# Tuning an antibody Fv against a clostridial ATP synthase subunit

The target is a Clostridia protein containing the N-terminal domain of the ATP synthase F1 delta/epsilon subunit. Its site consists mostly of strands, with a few loop residues.

Target sequence: MANMQLTIVTPSGLEYDGEAEFVRVRATTGDVAILPKHIDYAAALGRGRAKIVADGKPREADIDGGMLIVSQDKVEILTSNFLWTE

Starting Fv: VH: QVQLVQSGAEVKKPGSSVKVSCKASGGSFSNHAFSWVRQAPGQGLEWMGGIFPSYGTTNYAQKFQGRVTITADESTSTAYMELSSLRSEDTAVYYCARERTVPAVDDDYYSIGIDIWGQGTTVTVSS VL: QSALTQPASVSASPGQSITISCTGTSSDVGFDLSVSWYQQHPGKAPKLLIFDYVDRPSGVSHRFSGSKSGNTASLTISGLQAEDEADYYCSSYGLDKRWVFGTGTKVTVL

Predicted complex (target, then binder):
């Protein structure tokens, strides 16, 4: 199964660093999902709930603001407001 | 207000095929995923397959692979499901339904529920 | 194609709460992108109650709530009312863009 490499960074350091099969975040324009693909993409993050699926297990988090950067199979979330909710 | 209106009831003989239509009105057709779900008398819901019309992408349940064909006509906002080699076990109500979707990067999507359902089409297969 | 396992029936008196479980094989519910719940009255098409494990469509009563834990998703109906007597189905959606429905649960209001 194809995976992407996900990092979630806050001023305190890394909140997540590993593989993921699926990422959904709230961009300022609405919810957007990232699947394993070879594409460049960037978006400003609004306030919302994110979903991350890794090893077949979904997790959710609250994110308020920041940036999403996608380059090839790497996904980086830069945010100062991150809290795992599940 | 989006509505899905399906073609009328059909009576078919074993070995024949049936093609059910599903016309969408009051909303967008091409940028939504659609499912076909059947229900035999006294039985539960069984997903058969689906289509995203603007992408032309189809997915079929393994049980129906090779017997079901799902197509769409964007000019008439109509989806179709054709089931071949009919057997008595195919007697059921056939529903079309529009899925609730979230966009994904690179012109992709995923679904989070099946939220608009047609009225159903009864297909009876008997000798 | 495996169906998700639900109890065949659940009953309770008006005003009580019930919970309907939805369990896949060890990999089905745990690998799914979303789980949704449907209500079906006799002779009617299904109606979406819960999408994406926990979210309610506009117009669906807050008495309906969804949850998940491990390989199990659950639907809770609080403040049970006579009109809640119906069949209830869960369904899961995977990365392969395929749906799987549960076996269905008949809810009886005593």
């Amino acid at each position: 199964m194809a995976n992407m490499q996900l990092t979630i960074v806050t001023p305190s350091g890394l909140e997540y660093d590993g593989e993921a099969e699926f990422v959904r975040v709230r961009a300022t324009t609405g919810d957007v999902a990232i699947l394993p693909k070879h594409i460049d993409y960037a978006a400003a993050l609004g306030r919302g709930r994110a979903k991350i699926v890794a090893d077949g297990k979904p997790r959710e988090a609250d994110i308020d603001g920041g940036m999403l950067i996608v380059s090839q199979d790497k996904v980086e979330i830069l945010t100062s407001n991150f809290l795992w909710t599940e | 207000q989006v509505q899905l209106v399906q073609s009328g009831a059909e009576v078919k003989k074993p070995g024949s095929s049936v093609k059910v239509s599903c016309k969408a009105s009051g909303g967008s057709f091409s940028n939504h995923a659609f499912s076909w779900v059947r229900q035999a008398p006294g039985q539960g819901l069984e997903w058969m397959g689906g289509i995203f019309p603007s992408y032309g992408t189809t997915n079929y349940a393994q049980k129906f692979q090779g017997r079901v064909t799902i197509t769409a006509d964007e000019s008439t906002s109509t989806a179709y499901m054709e089931l071949s080699s009919l057997r008595s076990e195919d007697t059921a109500v056939y529903y079309c339904a529009r899925e609730r979707t979230v966009p994904a990067v690179d012109d992709d999507y995923y679904s989070i529920g099946i939220d608009i359902w047609g009225q159903g089409t009864t297909v009876t297969v008997s000798s | 194609q495996s169906a998700l396992t639900q109890p065949a029936s659940v009953s309770a008196s008006p005003g009580q709460s019930i919970t309907i479980s939805c369990t896949g094989t060890s990999s089905d519910v745990g690998f799914d992108l979303s789980v949704s719940w449907y209500q079906q009255h006799p002779g009617k098409a299904p109606k979406l109650l819960i999408f994406d494990y926990v979210d309610r469509p506009s117009g669906v009563s807050h008495r309906f709530s969804g949850s998940k834990s491990g390989n199990t998703a659950s639907l809770t109906i609080s403040g049970l009312q006579a009109e809640d007597e119906a069949d209830y189905y869960c369904s899961s959606y995977g990365l392969d863009k395929r749906w799987v429905f549960g076996t269905g649960t008949k809810v009886t209001v005593l």

Numbering is sequential along each chain, not an antibody scheme. The target site mixes hydrophobic residues (Phe22, Ala33, Leu35, Ile39, Tyr41) with basic ones (Arg24, Lys37, Arg49, Lys51) and acidic ones (Asp31, Glu60, Glu86). All structures and outcomes here were computed, not measured.

## 1. Heavy-chain Ala104 to Leu

The prediction for this mutation was a setback. Ala104, in CDR-H3, had rested against target Ala33 and Leu35. The variant could not be placed reliably, so crowding by the larger leucine is only an inference.

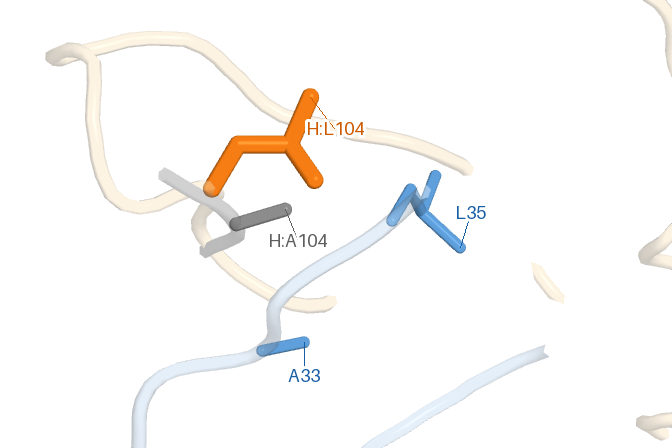
Heavy-chain Ala104 to Leu beside target Ala33 and Leu35, with the old side chain gray, the new one orange and target residues blue. In every panel, a dashed line is a polar contact in that particular model; the text goes by what most predictions agree on, which may be fewer bonds.

## 2. Heavy-chain Asp106 to Asn; light-chain Arg98 to Lys

As modeled, this pair left binding about the same. Asp106 had lain against target Lys37 and Ile39; asparagine kept the Ile39 contact and hydrogen-bonded to the Lys37 backbone. Heavy-chain Asp108 lost its salt bridge to Lys37, so gains and losses may have canceled. Neither residue at light-chain position 98 steadily touched the target.

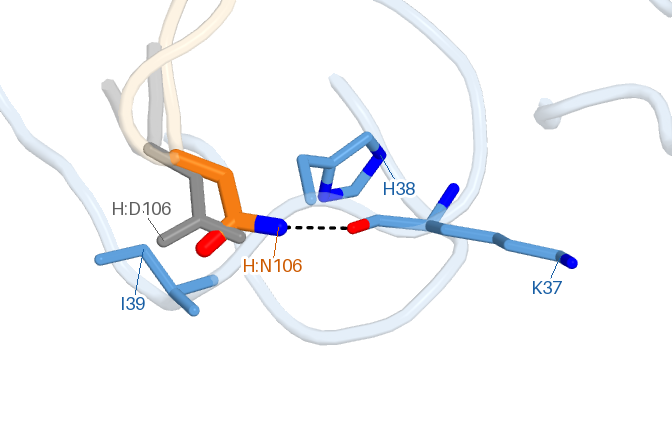
Heavy-chain Asp106 to Asn with target Lys37, His38 and Ile39.

## 3. Heavy-chain Tyr110 to Phe; light-chain Asp52 to Thr and Leu95 to Ile

This variant behaved as a severely compromised binder in the prediction. Phenylalanine lacked the hydroxyl of Tyr110, a residue that had hydrogen-bonded to target Arg24. Threonine removed the charge pairing Asp52 with target Arg24 and Lys51, and isoleucine reshaped a side chain touching target Phe22. No dependable pose emerged, and the blame could not be divided.

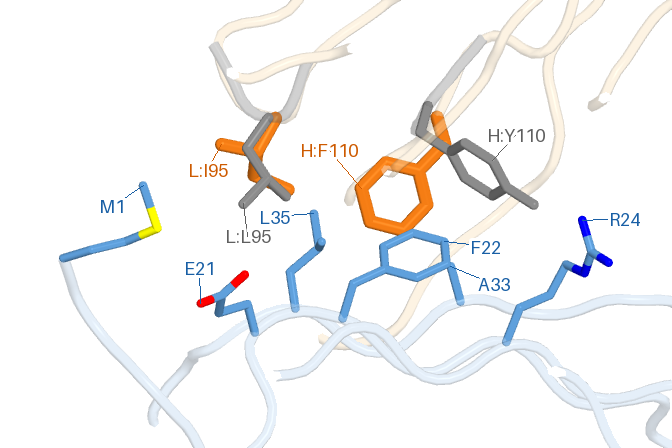
Heavy-chain Tyr110 to Phe and light-chain Leu95 to Ile, laid onto the earlier pose, near target Phe22 and Arg24.

## 4. Heavy-chain Asp106 to Gln and Tyr110 to Trp; light-chain Phe31 to Glu

The computed result was a setback. Asp106 had contacted target Lys37 and Ile39, Tyr110 had covered target Phe22, Arg24 and Ala33, and Phe31 had leaned on target Gly56. The new pose was too uncertain to explain the loss.

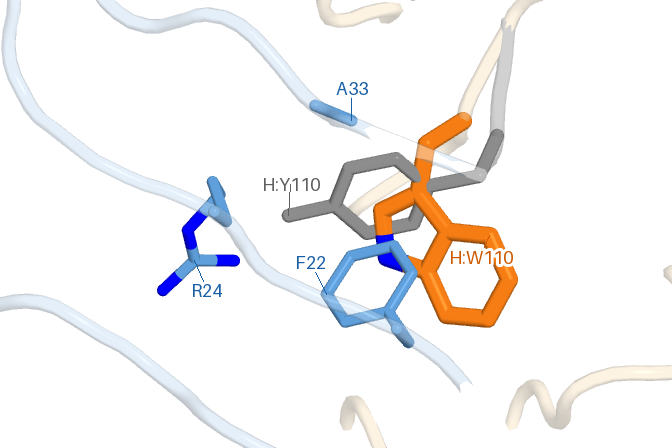
Heavy-chain Tyr110 to Trp with target Phe22, Arg24 and Ala33.

## 5. Light-chain Gly30 to Asp and Tyr53 to Asp

In the model, these mutations appeared to enhance binding greatly. Tyr53, in CDR-L2, had only grazed target Lys51 and Pro58, whereas Asp53 formed a salt bridge with Lys51. The gain came despite Asp53 lying near target Glu60 and light-chain Lys68 approaching Lys51. Position 30 made no steady contact either way, so the bridge is the likelier explanation, though it was not isolated. Both mutations entered the running best.

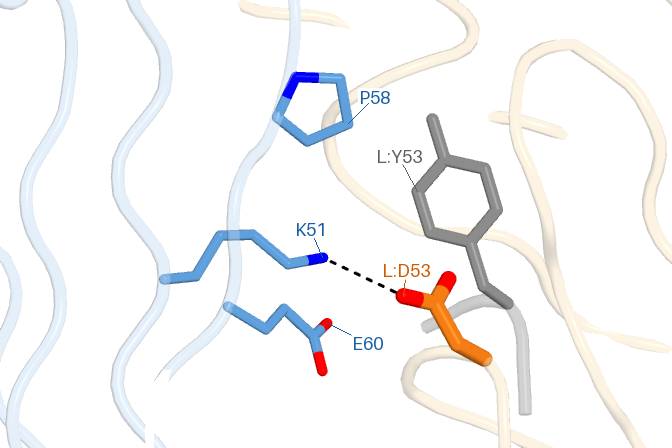
Light-chain Tyr53 to Asp with target Lys51, Pro58 and Glu60.

## 6. Light-chain Val29 to Glu, Asp32 to Asn and Val54 to Arg

This variant was predicted to be an improved binder. Val54 had just brushed target Arg49; arginine reached target Glu60 for a salt bridge, plausibly outweighing repulsion from Arg49. Glu29 and Asn32 made only marginal contacts, while heavy-chain Asp106 gained a salt bridge to target Lys37. All three mutations were carried forward, their separate contributions unknown.

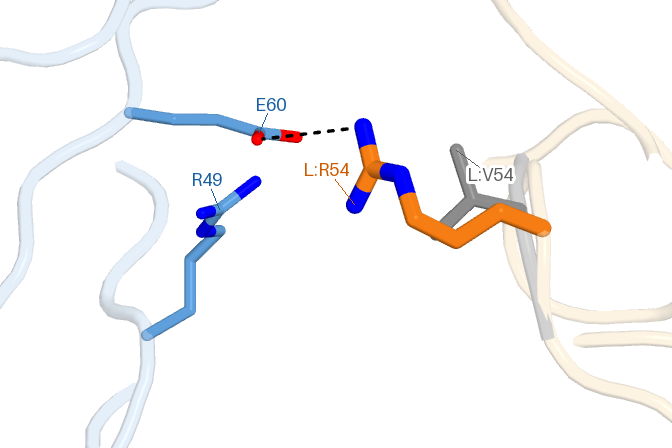
Light-chain Val54 to Arg with target Arg49 and Glu60.

## 7. Heavy-chain Asp106 to Phe; light-chain Glu29 to Leu and Asn32 to Val

The prediction here was a step backward. Phe106 still touched target Ile39 but gave up aspartate's salt bridge and hydrogen bond with target Lys37, a plausible cost. The mutated light-chain positions stayed peripheral, and a salt bridge gained between light-chain Asp52 and target Lys51 did not rescue the variant.

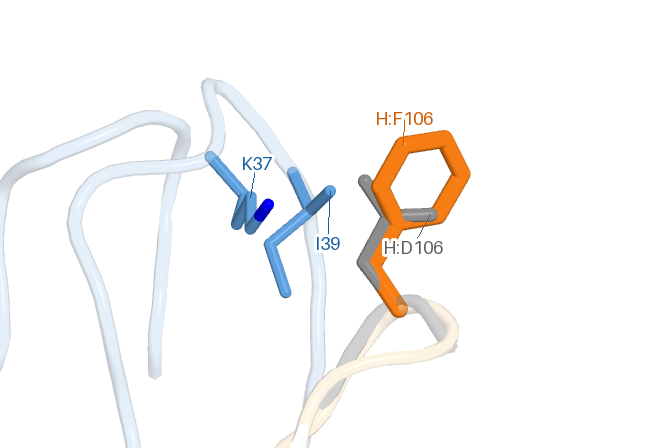
Heavy-chain Asp106 to Phe with target Lys37 and Ile39.

## 8. Heavy-chain Val105 to Met

Modeled alone, this mutation appeared to impair binding. Methionine kept valine's backbone hydrogen bond to target Ala33 and its packing against Ile34, Ile39 and Tyr41, and also reached target Val70. However, heavy-chain Asp106 lost its salt bridge to target Lys37. The longer, more flexible side chain may have disturbed the loop.

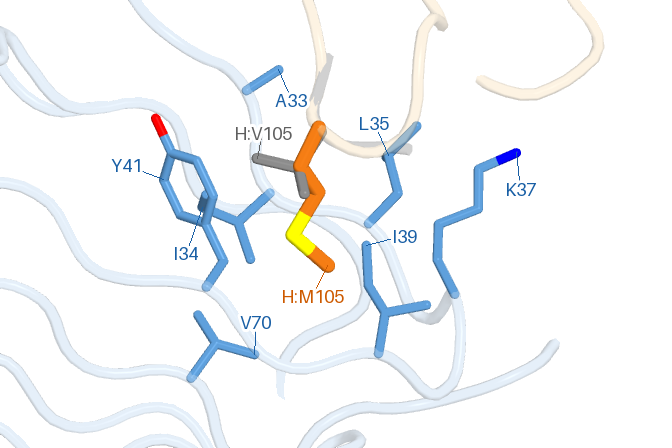
Heavy-chain Val105 to Met among target Ile34, Ile39, Tyr41 and Val70.

## 9. Heavy-chain Tyr110 to Ile

This variant behaved as an improved binder in the model and became the running best. Isoleucine retained the contact with target Phe22 but dropped those with Ala33 and Arg24, including the hydrogen bond. Heavy-chain Val102 gained contact with target Val32, while heavy-chain Asp106 lost its salt bridge. These contacts do not readily explain the gain; perhaps a smaller hydrophobic residue let CDR-H3 settle better.

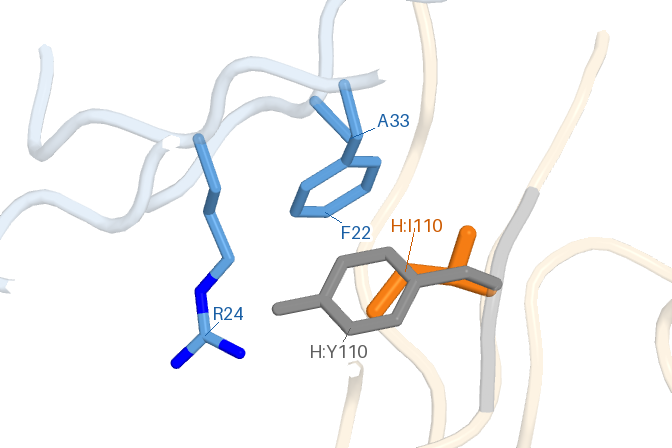
Heavy-chain Tyr110 to Ile with target Phe22, Arg24 and Ala33.

## 10. Heavy-chain Val102 to Phe and Ala104 to Ser; light-chain Asp55 to Glu

Together these were a predicted setback. Phe102 added contact with target Ala33, but the more polar Ser104 lost target Leu35, and heavy-chain Val105 and Asp108 also lost packing. Glu55 did not keep aspartate's salt bridge to target Arg49, suggesting that length matters there as well as charge.

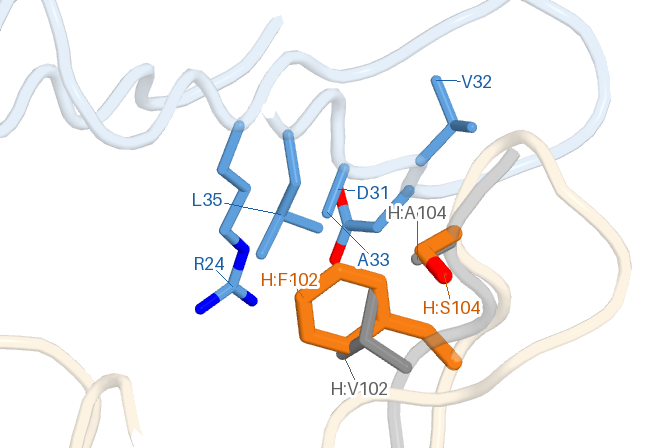
Heavy-chain Val102 to Phe and Ala104 to Ser with target Arg24, Asp31, Val32, Ala33 and Leu35.

## 11. Heavy-chain Val105 to Asp and Asp108 to Leu; light-chain Ser34 to Tyr

As modeled, this combination severely impaired binding. Asp105 lost the backbone bond to target Ala33 and the packing with Ile34 and Tyr41, lying instead by target His38 and Ile39. A charge probably suited that hydrophobic patch poorly. Leu108 lost aspartate's hold on target Leu35 and Lys37. Tyr34 engaged target Phe22, Arg24 and Lys51, much more than serine had, without making up the difference.

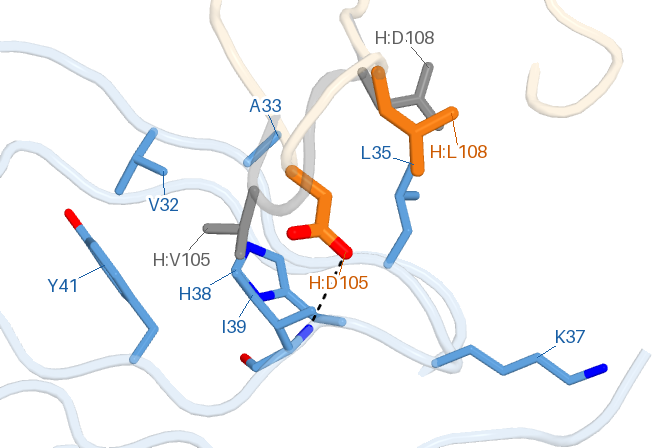
Heavy-chain Val105 to Asp and Asp108 to Leu with target Ala33, Leu35, Lys37, His38, Ile39 and Tyr41.

## 12. Heavy-chain Val105 to Ile

This variant was predicted to bind about as well as the running best. Isoleucine reproduced the backbone bond to target Ala33 and the contacts with Ile34, Ile39 and Tyr41. Being beta-branched like valine, it may have fitted more easily than methionine. Valine stayed.

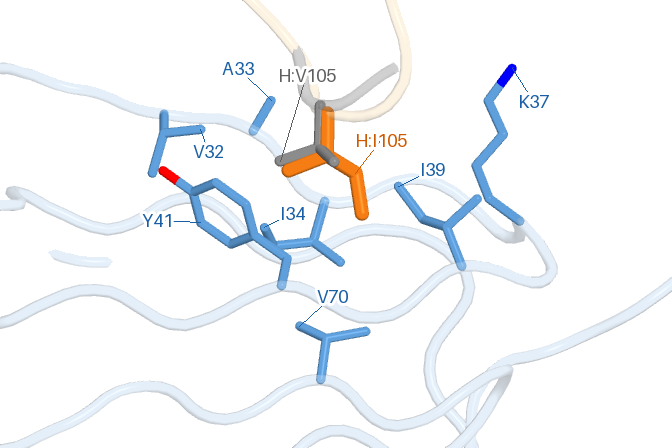
Heavy-chain Val105 to Ile among target Ala33, Ile34, Ile39 and Tyr41.

## 13. Heavy-chain Pro103 to His and Ile110 to Tyr

The computed result was a major setback. His103 lost proline's backbone hydrogen bond to target Ala33, and heavy-chain Val102 came off target Asp31 and Val32. Tyr110 regained its hydrogen bond to target Arg24, but it had already ranked below isoleucine, so both mutations may have contributed.

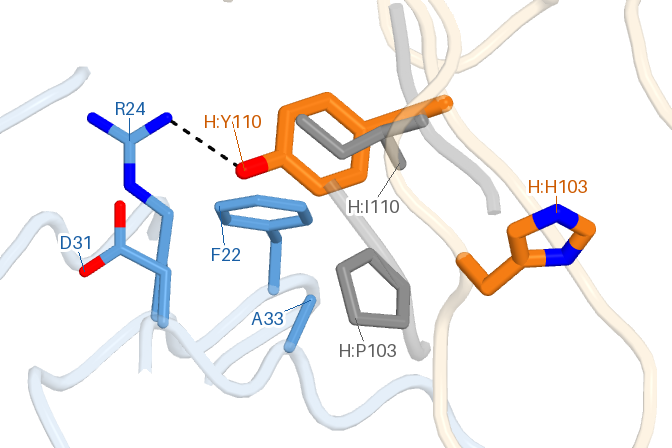
Heavy-chain Ile110 to Tyr and Pro103 to His with target Phe22, Arg24, Asp31 and Ala33.

## 14. Heavy-chain Asp106 to Tyr; light-chain Leu33 to Met and Arg54 to Tyr

In the model, these mutations appeared to weaken binding sharply. Tyr106 and Met33 kept their predecessors' contacts. Arg54 had by now formed salt bridges with both target Glu60 and Glu86, whereas Tyr54 offered a hydrogen bond to Glu60 and packing against target Arg49. The lost charge pairs are the most visible suspect.

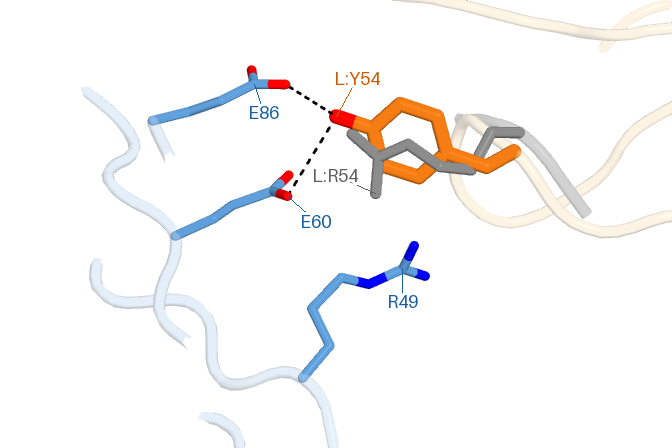
Light-chain Arg54 to Tyr with target Arg49, Glu60 and Glu86.

## 15. Heavy-chain Pro103 to Met; light-chain Arg54 to His and Leu95 to Arg

This variant behaved as a much poorer binder in the prediction. His54 hydrogen-bonded to target Glu60 but lost arginine's salt bridges. Arg95 traded leucine's packing against target Glu21 and Phe22 for a hydrogen bond to the target Ala2 backbone. Met103 kept its backbone bond, although neighboring heavy-chain residues lost contact with target Val32 and Leu35. Any of these could have mattered.

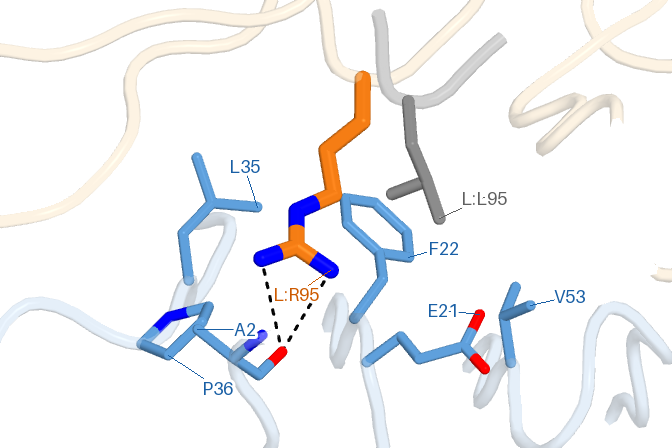
Light-chain Leu95 to Arg with target Ala2, Glu21 and Phe22.

## 16. Heavy-chain Pro103 to Ser; light-chain Leu33 to Gly and Ser34 to Glu

The prediction for this set was a setback. Glu34 made new salt bridges with target Arg24 and Lys51, and Ser103 kept the backbone bond. Gly33, however, lost leucine's contact with target Phe22 and its backbone hydrogen bond to Lys51. Lost packing and floppier loops may have outweighed the added charge pairing.

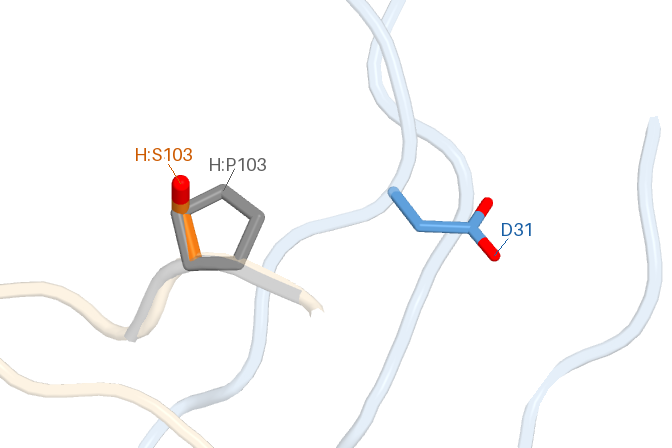
Heavy-chain Pro103 to Ser beside target Asp31.

## 17. Heavy-chain Pro103 to Leu

Modeled by itself, this mutation appeared to impair binding. The backbone bond to target Ala33 survived, and light-chain Asp52 gained a salt bridge to target Lys51, so the contacts do not explain the loss. Proline's ring may hold CDR-H3 in shape, which would fit the decline of every variant that replaced it.

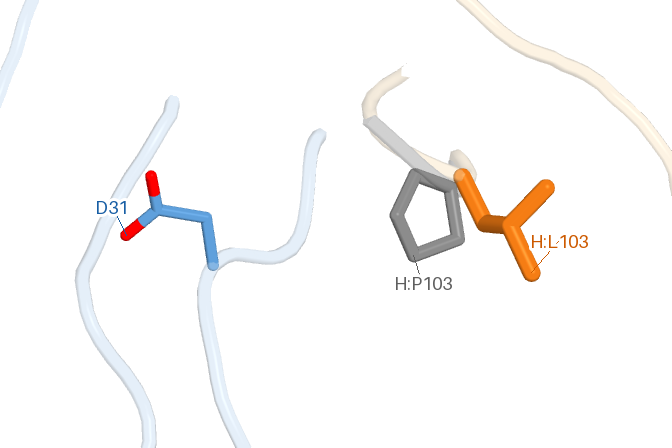
Heavy-chain Pro103 to Leu beside target Asp31.

## 18. Heavy-chain Val105 to Pro; light-chain Asn32 to Asp and Asp53 to Asn

This variant was computed to be roughly equivalent to the running best and was not kept. Proline, lacking a backbone NH, lost the bond to target Ala33 but kept the hydrophobic contacts and added target Val32. Asn53 lost the salt bridge to target Lys51, and position 32 had no steady contact. Heavy-chain gains may have compensated: Asp106 bonded to target Lys37, and Ile110 reached target Leu35.

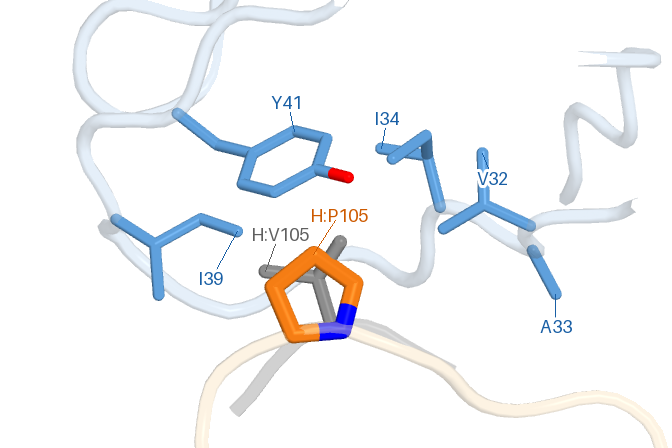
Heavy-chain Val105 to Pro among target Val32, Ala33, Ile34, Ile39 and Tyr41.

## What the predictions favor

The overall best was variant 9, predicted to bind far better than the start. It carried heavy-chain Tyr110 to Ile plus light-chain Val29 to Glu, Gly30 to Asp, Asp32 to Asn, Tyr53 to Asp and Val54 to Arg.

Final Fv: VH: QVQLVQSGAEVKKPGSSVKVSCKASGGSFSNHAFSWVRQAPGQGLEWMGGIFPSYGTTNYAQKFQGRVTITADESTSTAYMELSSLRSEDTAVYYCARERTVPAVDDDYISIGIDIWGQGTTVTVSS VL: QSALTQPASVSASPGQSITISCTGTSSDEDFNLSVSWYQQHPGKAPKLLIFDDRDRPSGVSHRFSGSKSGNTASLTISGLQAEDEADYYCSSYGLDKRWVFGTGTKVTVL

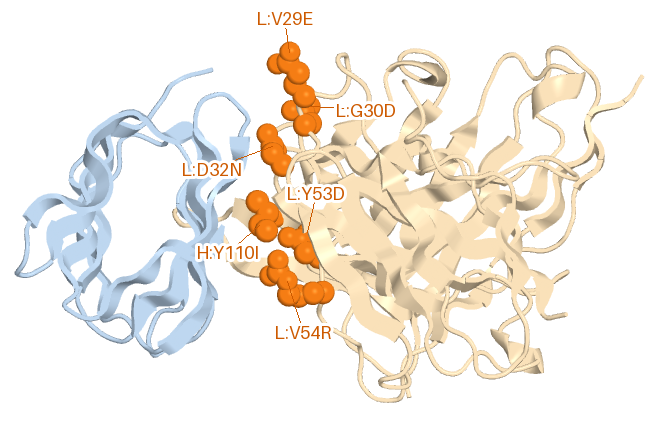
The final complex, with the target pale blue, the binder pale orange and side chains that differ from the start as orange spheres.

In the heavy chain, the predictions favor a CDR-H3 whose backbone pairs with target Ala33, with proline at 103 and a small alanine at 104. Position 105 suits a compact hydrophobic residue, valine or isoleucine, against target Ile34, Ile39 and Tyr41. Aspartates at 106 and 108 complement target Lys37, with asparagine apparently tolerated at 106. At 110, isoleucine against target Phe22 is preferred to tyrosine.

In the light chain, they favor Leu33 and Leu95 against target Phe22, and a charge-matched CDR-L2: Asp52, Asp53 and Asp55 facing the target's Arg24, Arg49 and Lys51 cluster, and Arg54 facing target Glu60 and Glu86. These preferences rest on combined mutations and are less certain individually.

The clearest things to avoid are leucine at heavy-chain 103 or 104 and methionine at 105. The combined variants also argue against a charge at heavy-chain 105, aromatics at heavy-chain 106, and giving up the light-chain leucine packing or the positive charge of Arg54.